Student: How does a small protein hold on to a site that mixes exposed backbone, greasy side chains and arginine-rich loops? The target is a pyrimidine reductase family protein from Actinomycetota, and the binder has 64 residues.

Target: MVDSRWITSELSTVIHSVQRPEASASPYRGSVHQLLPTFLNDANPIELVADAFRTPPANRPWVAVNMVASIDGAIEVEGRSGALGSPADRAMFHALREMPDVILAGAGTVRAENYGPVHLDANAQARRIARGQRPLPRLAVISGSARLDPTSRLFRNATQRPIVVTTESAPANAVAALRDVADVLIAGIDEVDLRDAFAQLRKQELTTLLCEGGPTLNNQLLADDLVDEWCQTISPILVGGTAARGAHGPAMGTANNLKLTRVVVDDDVLLLRYARES

Starting binder: MNKNKVKLQLRITLTKNGKTKTRIIPAYSKDDARELAKLYLLGIPYLSEPDDDVEVIFSYREVA

Modelled complex:
Amino acid sequence: MVDSRWITSELSTVIHSVQRPEASASPYRGSVHQLLPTFLNDANPIELVADAFRTPPANRPWVAVNMVASIDGAIEVEGRSGALGSPADRAMFHALREMPDVILAGAGTVRAENYGPVHLDANAQARRIARGQRPLPRLAVISGSARLDPTSRLFRNATQRPIVVTTESAPANAVAALRDVADVLIAGIDEVDLRDAFAQLRKQELTTLLCEGGPTLNNQLLADDLVDEWCQTISPILVGGTAARGAHGPAMGTANNLKLTRVVVDDDVLLLRYARES
Amino acid sequence: MNKNKVKLQLRITLTKNGKTKTRIIPAYSKDDARELAKLYLLGIPYLSEPDDDVEVIFSYREVA
């Protein structure tokens, strides 16, 4: 075995009395109140997310889900999820997107929300590098049929090459068109096999994953017992109606238990974190 | 073909107020490693406190 040597870069430097640039006024960050595990009167969502424990399994990524619902459990109001949003929820959403190696979504959600390239500001990218991550997460789209438009902004304007998870039975011409603009990951025959997909991601050293839904994909994660962390925003709205829950699909045989690890409040919005015990 | 193949490792060694932390990040080329290092340096003021003195050493090696 040949021992590769480290070469020191000329960019190595010493900085004395580090000062923030004064080129522009920095917008003050939104702050929230943490009630658990300890009371914090003025907490920063970026720090709360970054400081939370996560222990990726050896054979798959750590999987986090982030969802917003009304008090009565609706994930939408008249077909729109935006009515449930709040400044605190948006701040937590942005903080959570900084966390993972991979952002995962179902094809339906990608189309409905018109997903574009993943962007983070320079500070977020620097914090990720400090943790040993690439500057930007990769976007992974679950599509069993590979019915995705390879010319859409998600692929055309990609900042990091996207991943498409599909099946052996997906049409060969659809898959071939996507290979020009994405890494195609085959997992499962007629339906996507999430365990296999996640094992393949883990072998590529992609160790943390944020699933942004939708409810059908979330239900598959639950059925396969793949959720390690569930972040739940409760919007202070009662909706009623027939809107879906955060996970929607066939019933499971066994409920999955998680531990409450964080409670945050801002105005009447509640932001919860449940996770597997470390 | 997978165009995001890792070709190098970038090692970042930060010494801040006498304490040292090391991180290793995959990189796709020497140019990519350079851009990672520049981005890291840009973020130093937001990763440290006023009055901190910091030393940052960047090292890289090829991955076989």

Tutor: It has to replace the hydrogen bonds that water makes with polar groups while covering the nonpolar ones. Every structure and every gain or loss discussed here is a computed prediction, unconfirmed by measurement. Initially, the binder's third strand pairs with the target's backbone between Ile7 and Ile15, and its helix lies against target Ile129, Ala130 and Pro135. We compare each mutant with the reference, the best design so far.

Student: What does Ser59Tyr do to the binder?

Tutor: It is predicted to be damaging. Ser59, on the third strand, rests against target Trp6, and the mutant has no reliable modelled placement. An aromatic ring might seem a natural partner for tryptophan, but there may be too little room beside the paired strands.

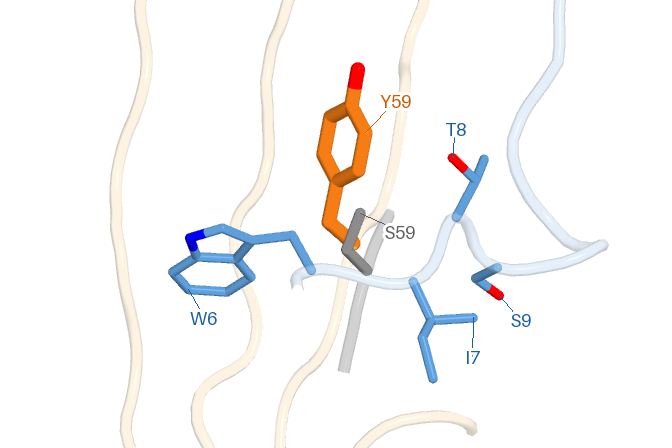
Ser59Tyr near target Trp6, Ile7, Thr8 and Ser9, with the old side chain gray, the new one orange and target residues blue. These views use one predicted model apiece and draw its polar contacts as dashes; the description keeps to bonds found in a majority of the models.

Student: And Leu39Val + Arg61Tyr?

Tutor: A predicted loss. In the reference, helix residue Leu39 contacts target Ile129 and Pro135, while Arg61 on the third strand meets target Ser4 and Trp6. Valine is shorter and suits helices less well, and tyrosine is stiffer than arginine. The mutant's placement is uncertain, and either change could be responsible.

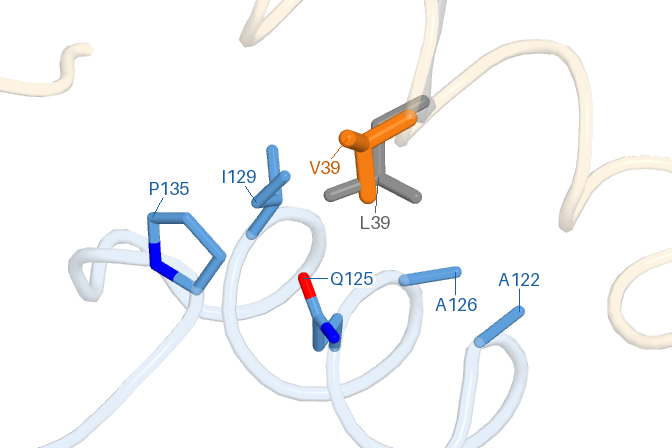
Leu39Val with target Ala122, Gln125, Ala126, Ile129 and Pro135.

Student: How does Glu55Gln fare?

Tutor: It is predicted to be tolerated, with no clear gain, so the reference stays. Both side chains at this third-strand position lie against target Val14, which suggests the charge matters little. Nearby, backbone bonding to target Val18 shifts from binder Asp52 to Pro50, and bonds to target Ser17 disappear.

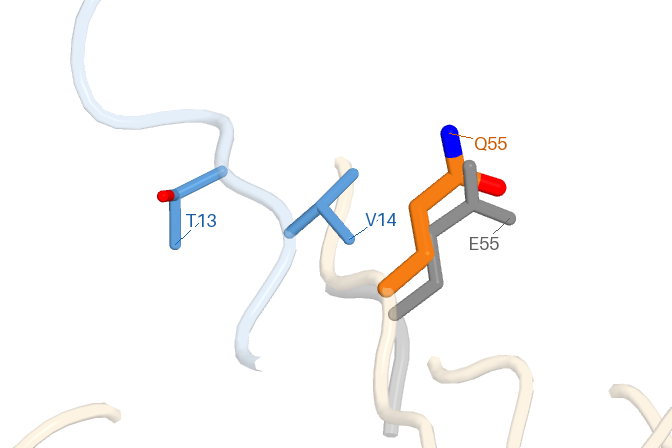
Glu55Gln beside target Thr13 and Val14.

Student: What about Asn2Ala + Tyr40Val + Ser59Leu?

Tutor: The prediction is a loss, with no trustworthy arrangement of the complex. Asn2, near the binder's start, has no steady contact to lose, but Tyr40 on the helix covers target Ile129 and Ala130, which valine may not reach. Leucine could crowd position 59, as tyrosine may, though this combination cannot isolate a cause.

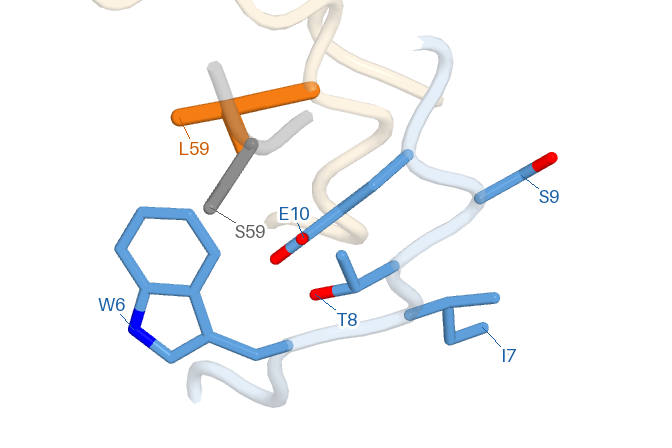
Ser59Leu alongside target Trp6 through Glu10.

Student: What happens with Leu41Pro?

Tutor: It is predicted to be tolerated, leaving the reference in place. Leu41 only grazes target Leu11 and Thr13, and proline only grazes target Ile15. Binder Phe58 gains contact with target Ser12 while Ile44 loses target Ile15. Proline usually disturbs a helix, and these contacts do not explain the lack of a penalty.

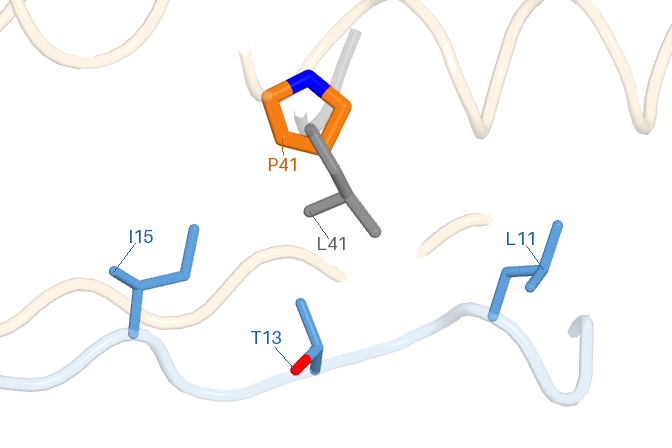
Leu41Pro near target Leu11, Thr13 and Ile15.

Student: And Asn2Asp + Ile25Gln + Ile44Leu?

Tutor: A predicted gain, and all three enter the reference. Position 2 still has no steady partner. On the second strand, Ile25 leans on target Ile129 and Gly132, whereas glutamine just brushes Gly132, Gln133 and Arg134. In the helix, Leu44 touches target Ile15 and Val18 more lightly than isoleucine does.

Student: Why would lighter contact help?

Tutor: The changed residues' contacts do not say. Elsewhere, binder Tyr46 reaches target Arg127 and Pro45 reaches target Gln19, while Tyr40 leaves target Ala130. The binder may be settling differently, but no single change can take the credit.

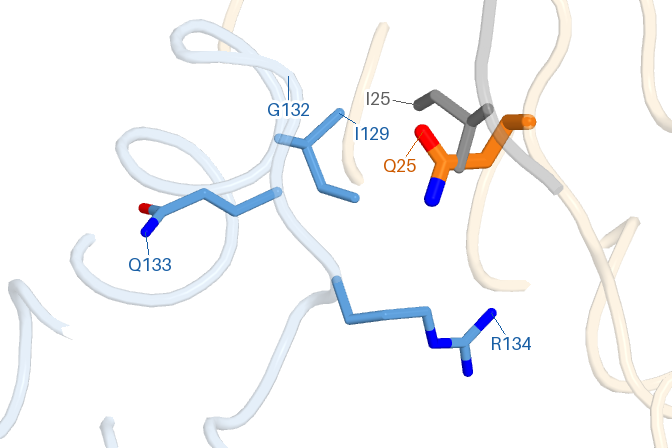
Ile25Gln with target Ile129, Gly132, Gln133 and Arg134.

Student: What does Glu49Lys do?

Tutor: It is predicted to be neutral and is not kept. Either side chain in this loop has only glancing contact with target Val18, so reversing the charge probably has little to act on. Binder Asp52 loses its backbone bond to target Ser17.

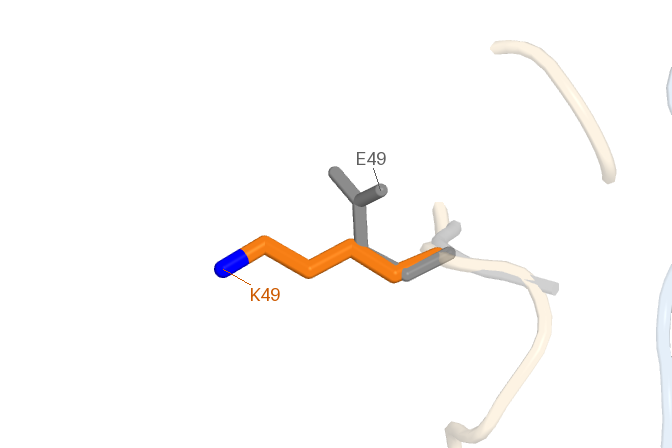
Glu49Lys, with no target residue close enough to be drawn.

Student: How about Phe58Trp?

Tutor: That is predicted to be severely damaging. Phe58 sits in the third strand, its backbone hydrogen-bonded to target Ser9 and Ser12 and its ring against target Leu11. With tryptophan, no dependable complex emerges. The larger ring plausibly fails to fit and disturbs the strand pairing.

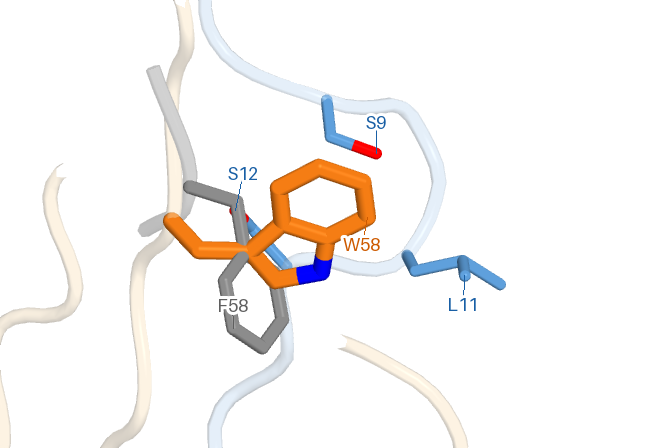
Phe58Trp beside target Ser9, Leu11 and Ser12.

Student: And Leu36Glu?

Tutor: A large predicted loss. Leu36 extends from the helix onto target Pro135, and the mutant cannot be placed with confidence. A carboxylate there would probably give up water with nothing in return from the nonpolar proline ring, even though target Arg134 is next in the chain.

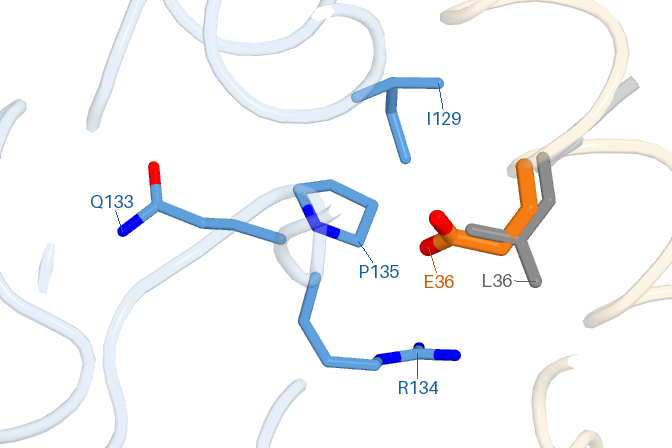
Leu36Glu laid onto the earlier design's pose, with target Ile129, Gln133, Arg134 and Pro135.

Student: What comes of Arg23Gln + Asp32Tyr?

Tutor: The pair is predicted to be advantageous and joins the reference. On the second strand, Gln23 keeps arginine's hydrogen bond to the backbone of target Ile129, without the positive charge. On the helix, Asp32 has a salt bridge with target Arg134, which tyrosine trades for a hydrogen bond to target Gln160. Binder Gln25 also bonds to the backbone of target Gln133, and Leu39 shifts from target Pro135 toward Ala122. That salt bridge appears dispensable, but the two changes' contributions cannot be separated.

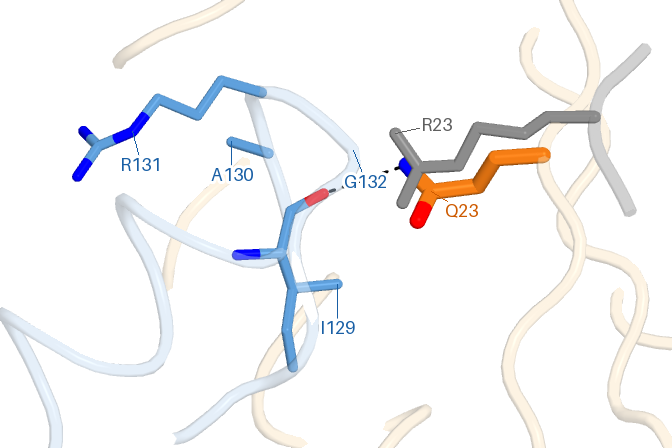
Arg23Gln near target Ile129, Ala130, Arg131 and Gly132.

Student: What about Leu39Ala?

Tutor: It comes out as a predicted loss. Leu39 now lies across target Ala122, Gln125 and Ile129, while alanine scarcely reaches Ala126 and Ile129. Binder Leu42 also loses target Ala122, and Tyr46 its hydrogen bond to target Arg127, despite new contacts elsewhere. Leucine's length seems needed to meet the target helix, which also fits the earlier mutant containing valine.

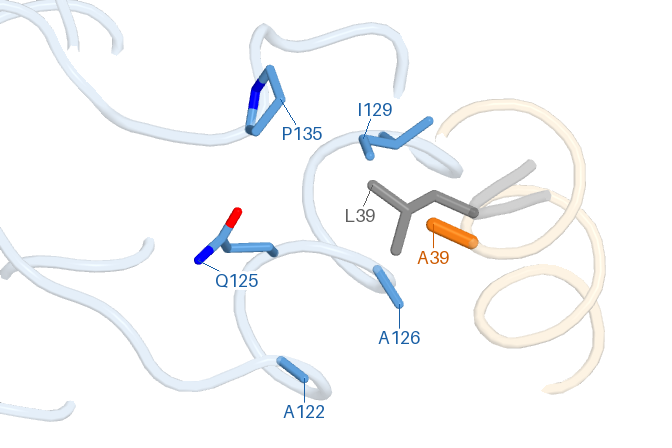
Leu39Ala facing target Ala122, Gln125, Ala126, Ile129 and Pro135.

Student: And Ser48Asp + Val56Glu + Arg61Glu?

Tutor: Together they are predicted to be highly damaging, and the binder finds no convincing position. In the reference, loop residue Ser48 skims target Val18, Val56 pairs its backbone with target Thr13, and Arg61 bonds to the backbone of target Ser4 while lying against Trp6. Glutamate favors strands less than valine and cannot donate arginine's hydrogen bond. Either might matter, as might the added negative charge overall.

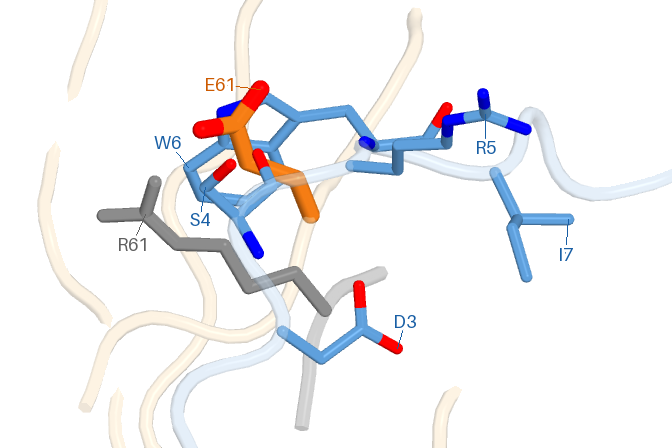
Arg61Glu laid onto the earlier design's pose, with target Asp3 through Ile7.

Student: What does Glu49Lys do in the present reference?

Tutor: Here it is a predicted gain, and it is carried forward. Glu49 now forms a salt bridge with target Arg20, whereas Lys49 bonds to that arginine through its own backbone. Binder Asn4 also gains a bond to the backbone of target Ala158. These contacts do not readily explain why giving up a salt bridge helps, but the same change can evidently fare differently in different backgrounds.

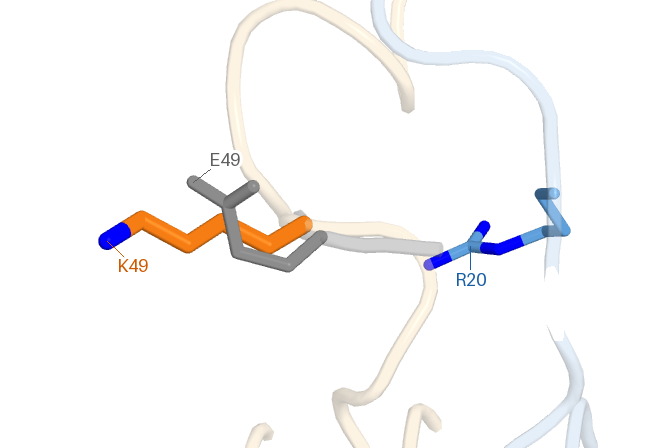
Glu49Lys beside target Arg20.

Student: How does Gln25Arg fare?

Tutor: The predicted loss is large. Arginine keeps glutamine's bond to the backbone of target Gln133 and adds both a backbone bond and nonpolar contact with target Ile129. However, binder Gln23 loses its own bond to Ile129, Pro26 loses its side-on contact with target Arg134, and Asn4 lets go of target Ala158. Arginine may displace its neighbors and bring unwelcome charge close to Arg134.

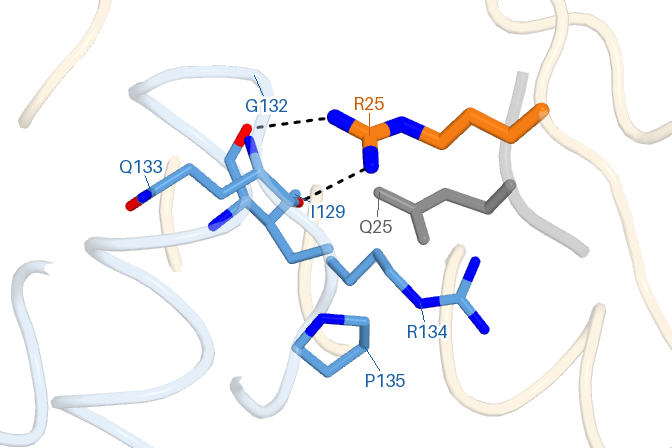
Gln25Arg with target Ile129 and Gly132 through Pro135.

Student: And Asn4Phe?

Tutor: It is predicted to be strongly advantageous and is kept. Asn4, in the binder's opening loop, bonds to the backbone of target Ala158 and touches Arg161. Phenylalanine spreads over target Ala158, Thr159, Gln160 and Arg161, while binder Lys3 takes over the backbone bond. Binder Gln25 and Pro26 also gain hydrogen bonds to target Arg134. The ring probably covers the nonpolar parts of this largely polar loop without sacrificing hydrogen bonding.

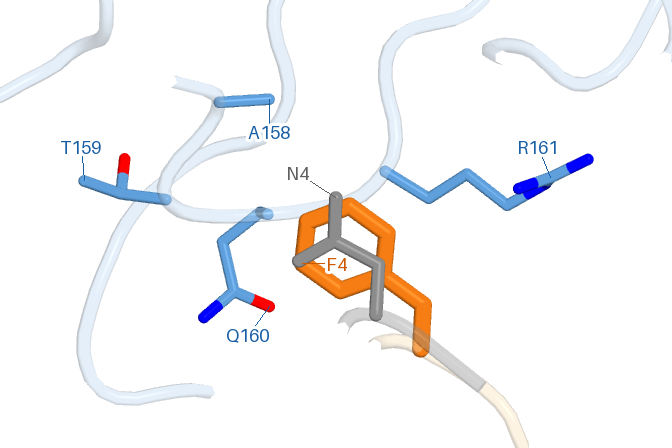
Asn4Phe against target Ala158, Thr159, Gln160 and Arg161.

Student: Which design is best overall?

Tutor: That last mutant, a large predicted gain over the start, with a confidently modelled interface. It carries Asn2Asp + Asn4Phe + Arg23Gln + Ile25Gln + Asp32Tyr + Ile44Leu + Glu49Lys.

Final binder: MDKFKVKLQLRITLTKNGKTKTQIQPAYSKDYARELAKLYLLGLPYLSKPDDDVEVIFSYREVA

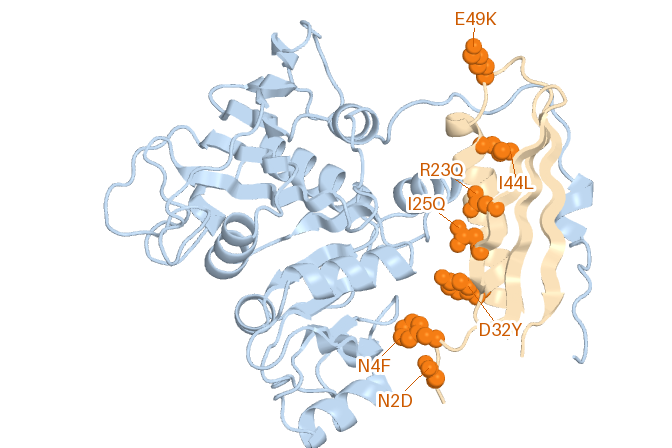
The whole final complex, with the target pale blue, the binder pale orange and side chains that differ from the start as orange spheres.

Student: So what does this target want from a binder?

Tutor: The predictions favor a strand paired with the backbone of target Ile7 and Ser9, with binder Phe58 against target Leu11 and a small residue at 59 beside target Trp6. Arg61 stays by Trp6 too, though it is never changed alone. On the binder's helix, they favor leucine at 36 for target Pro135 and at 39 for target Ala122, Gln125 and Ile129. An aromatic ring at binder position 4 suits the loop from target Ala158 to Arg161.

Neutral hydrogen-bonding residues, binder Gln23, Gln25 and Tyr32, serve the target's Ile129 backbone and the region around Arg134, although each arrives with other changes. Binder positions 41 and 55 look permissive, and Lys49 depends on its background. The predictions argue against extra bulk at 58 or 59, a shorter side chain at 39, negative charge at 36 and arginine at 25.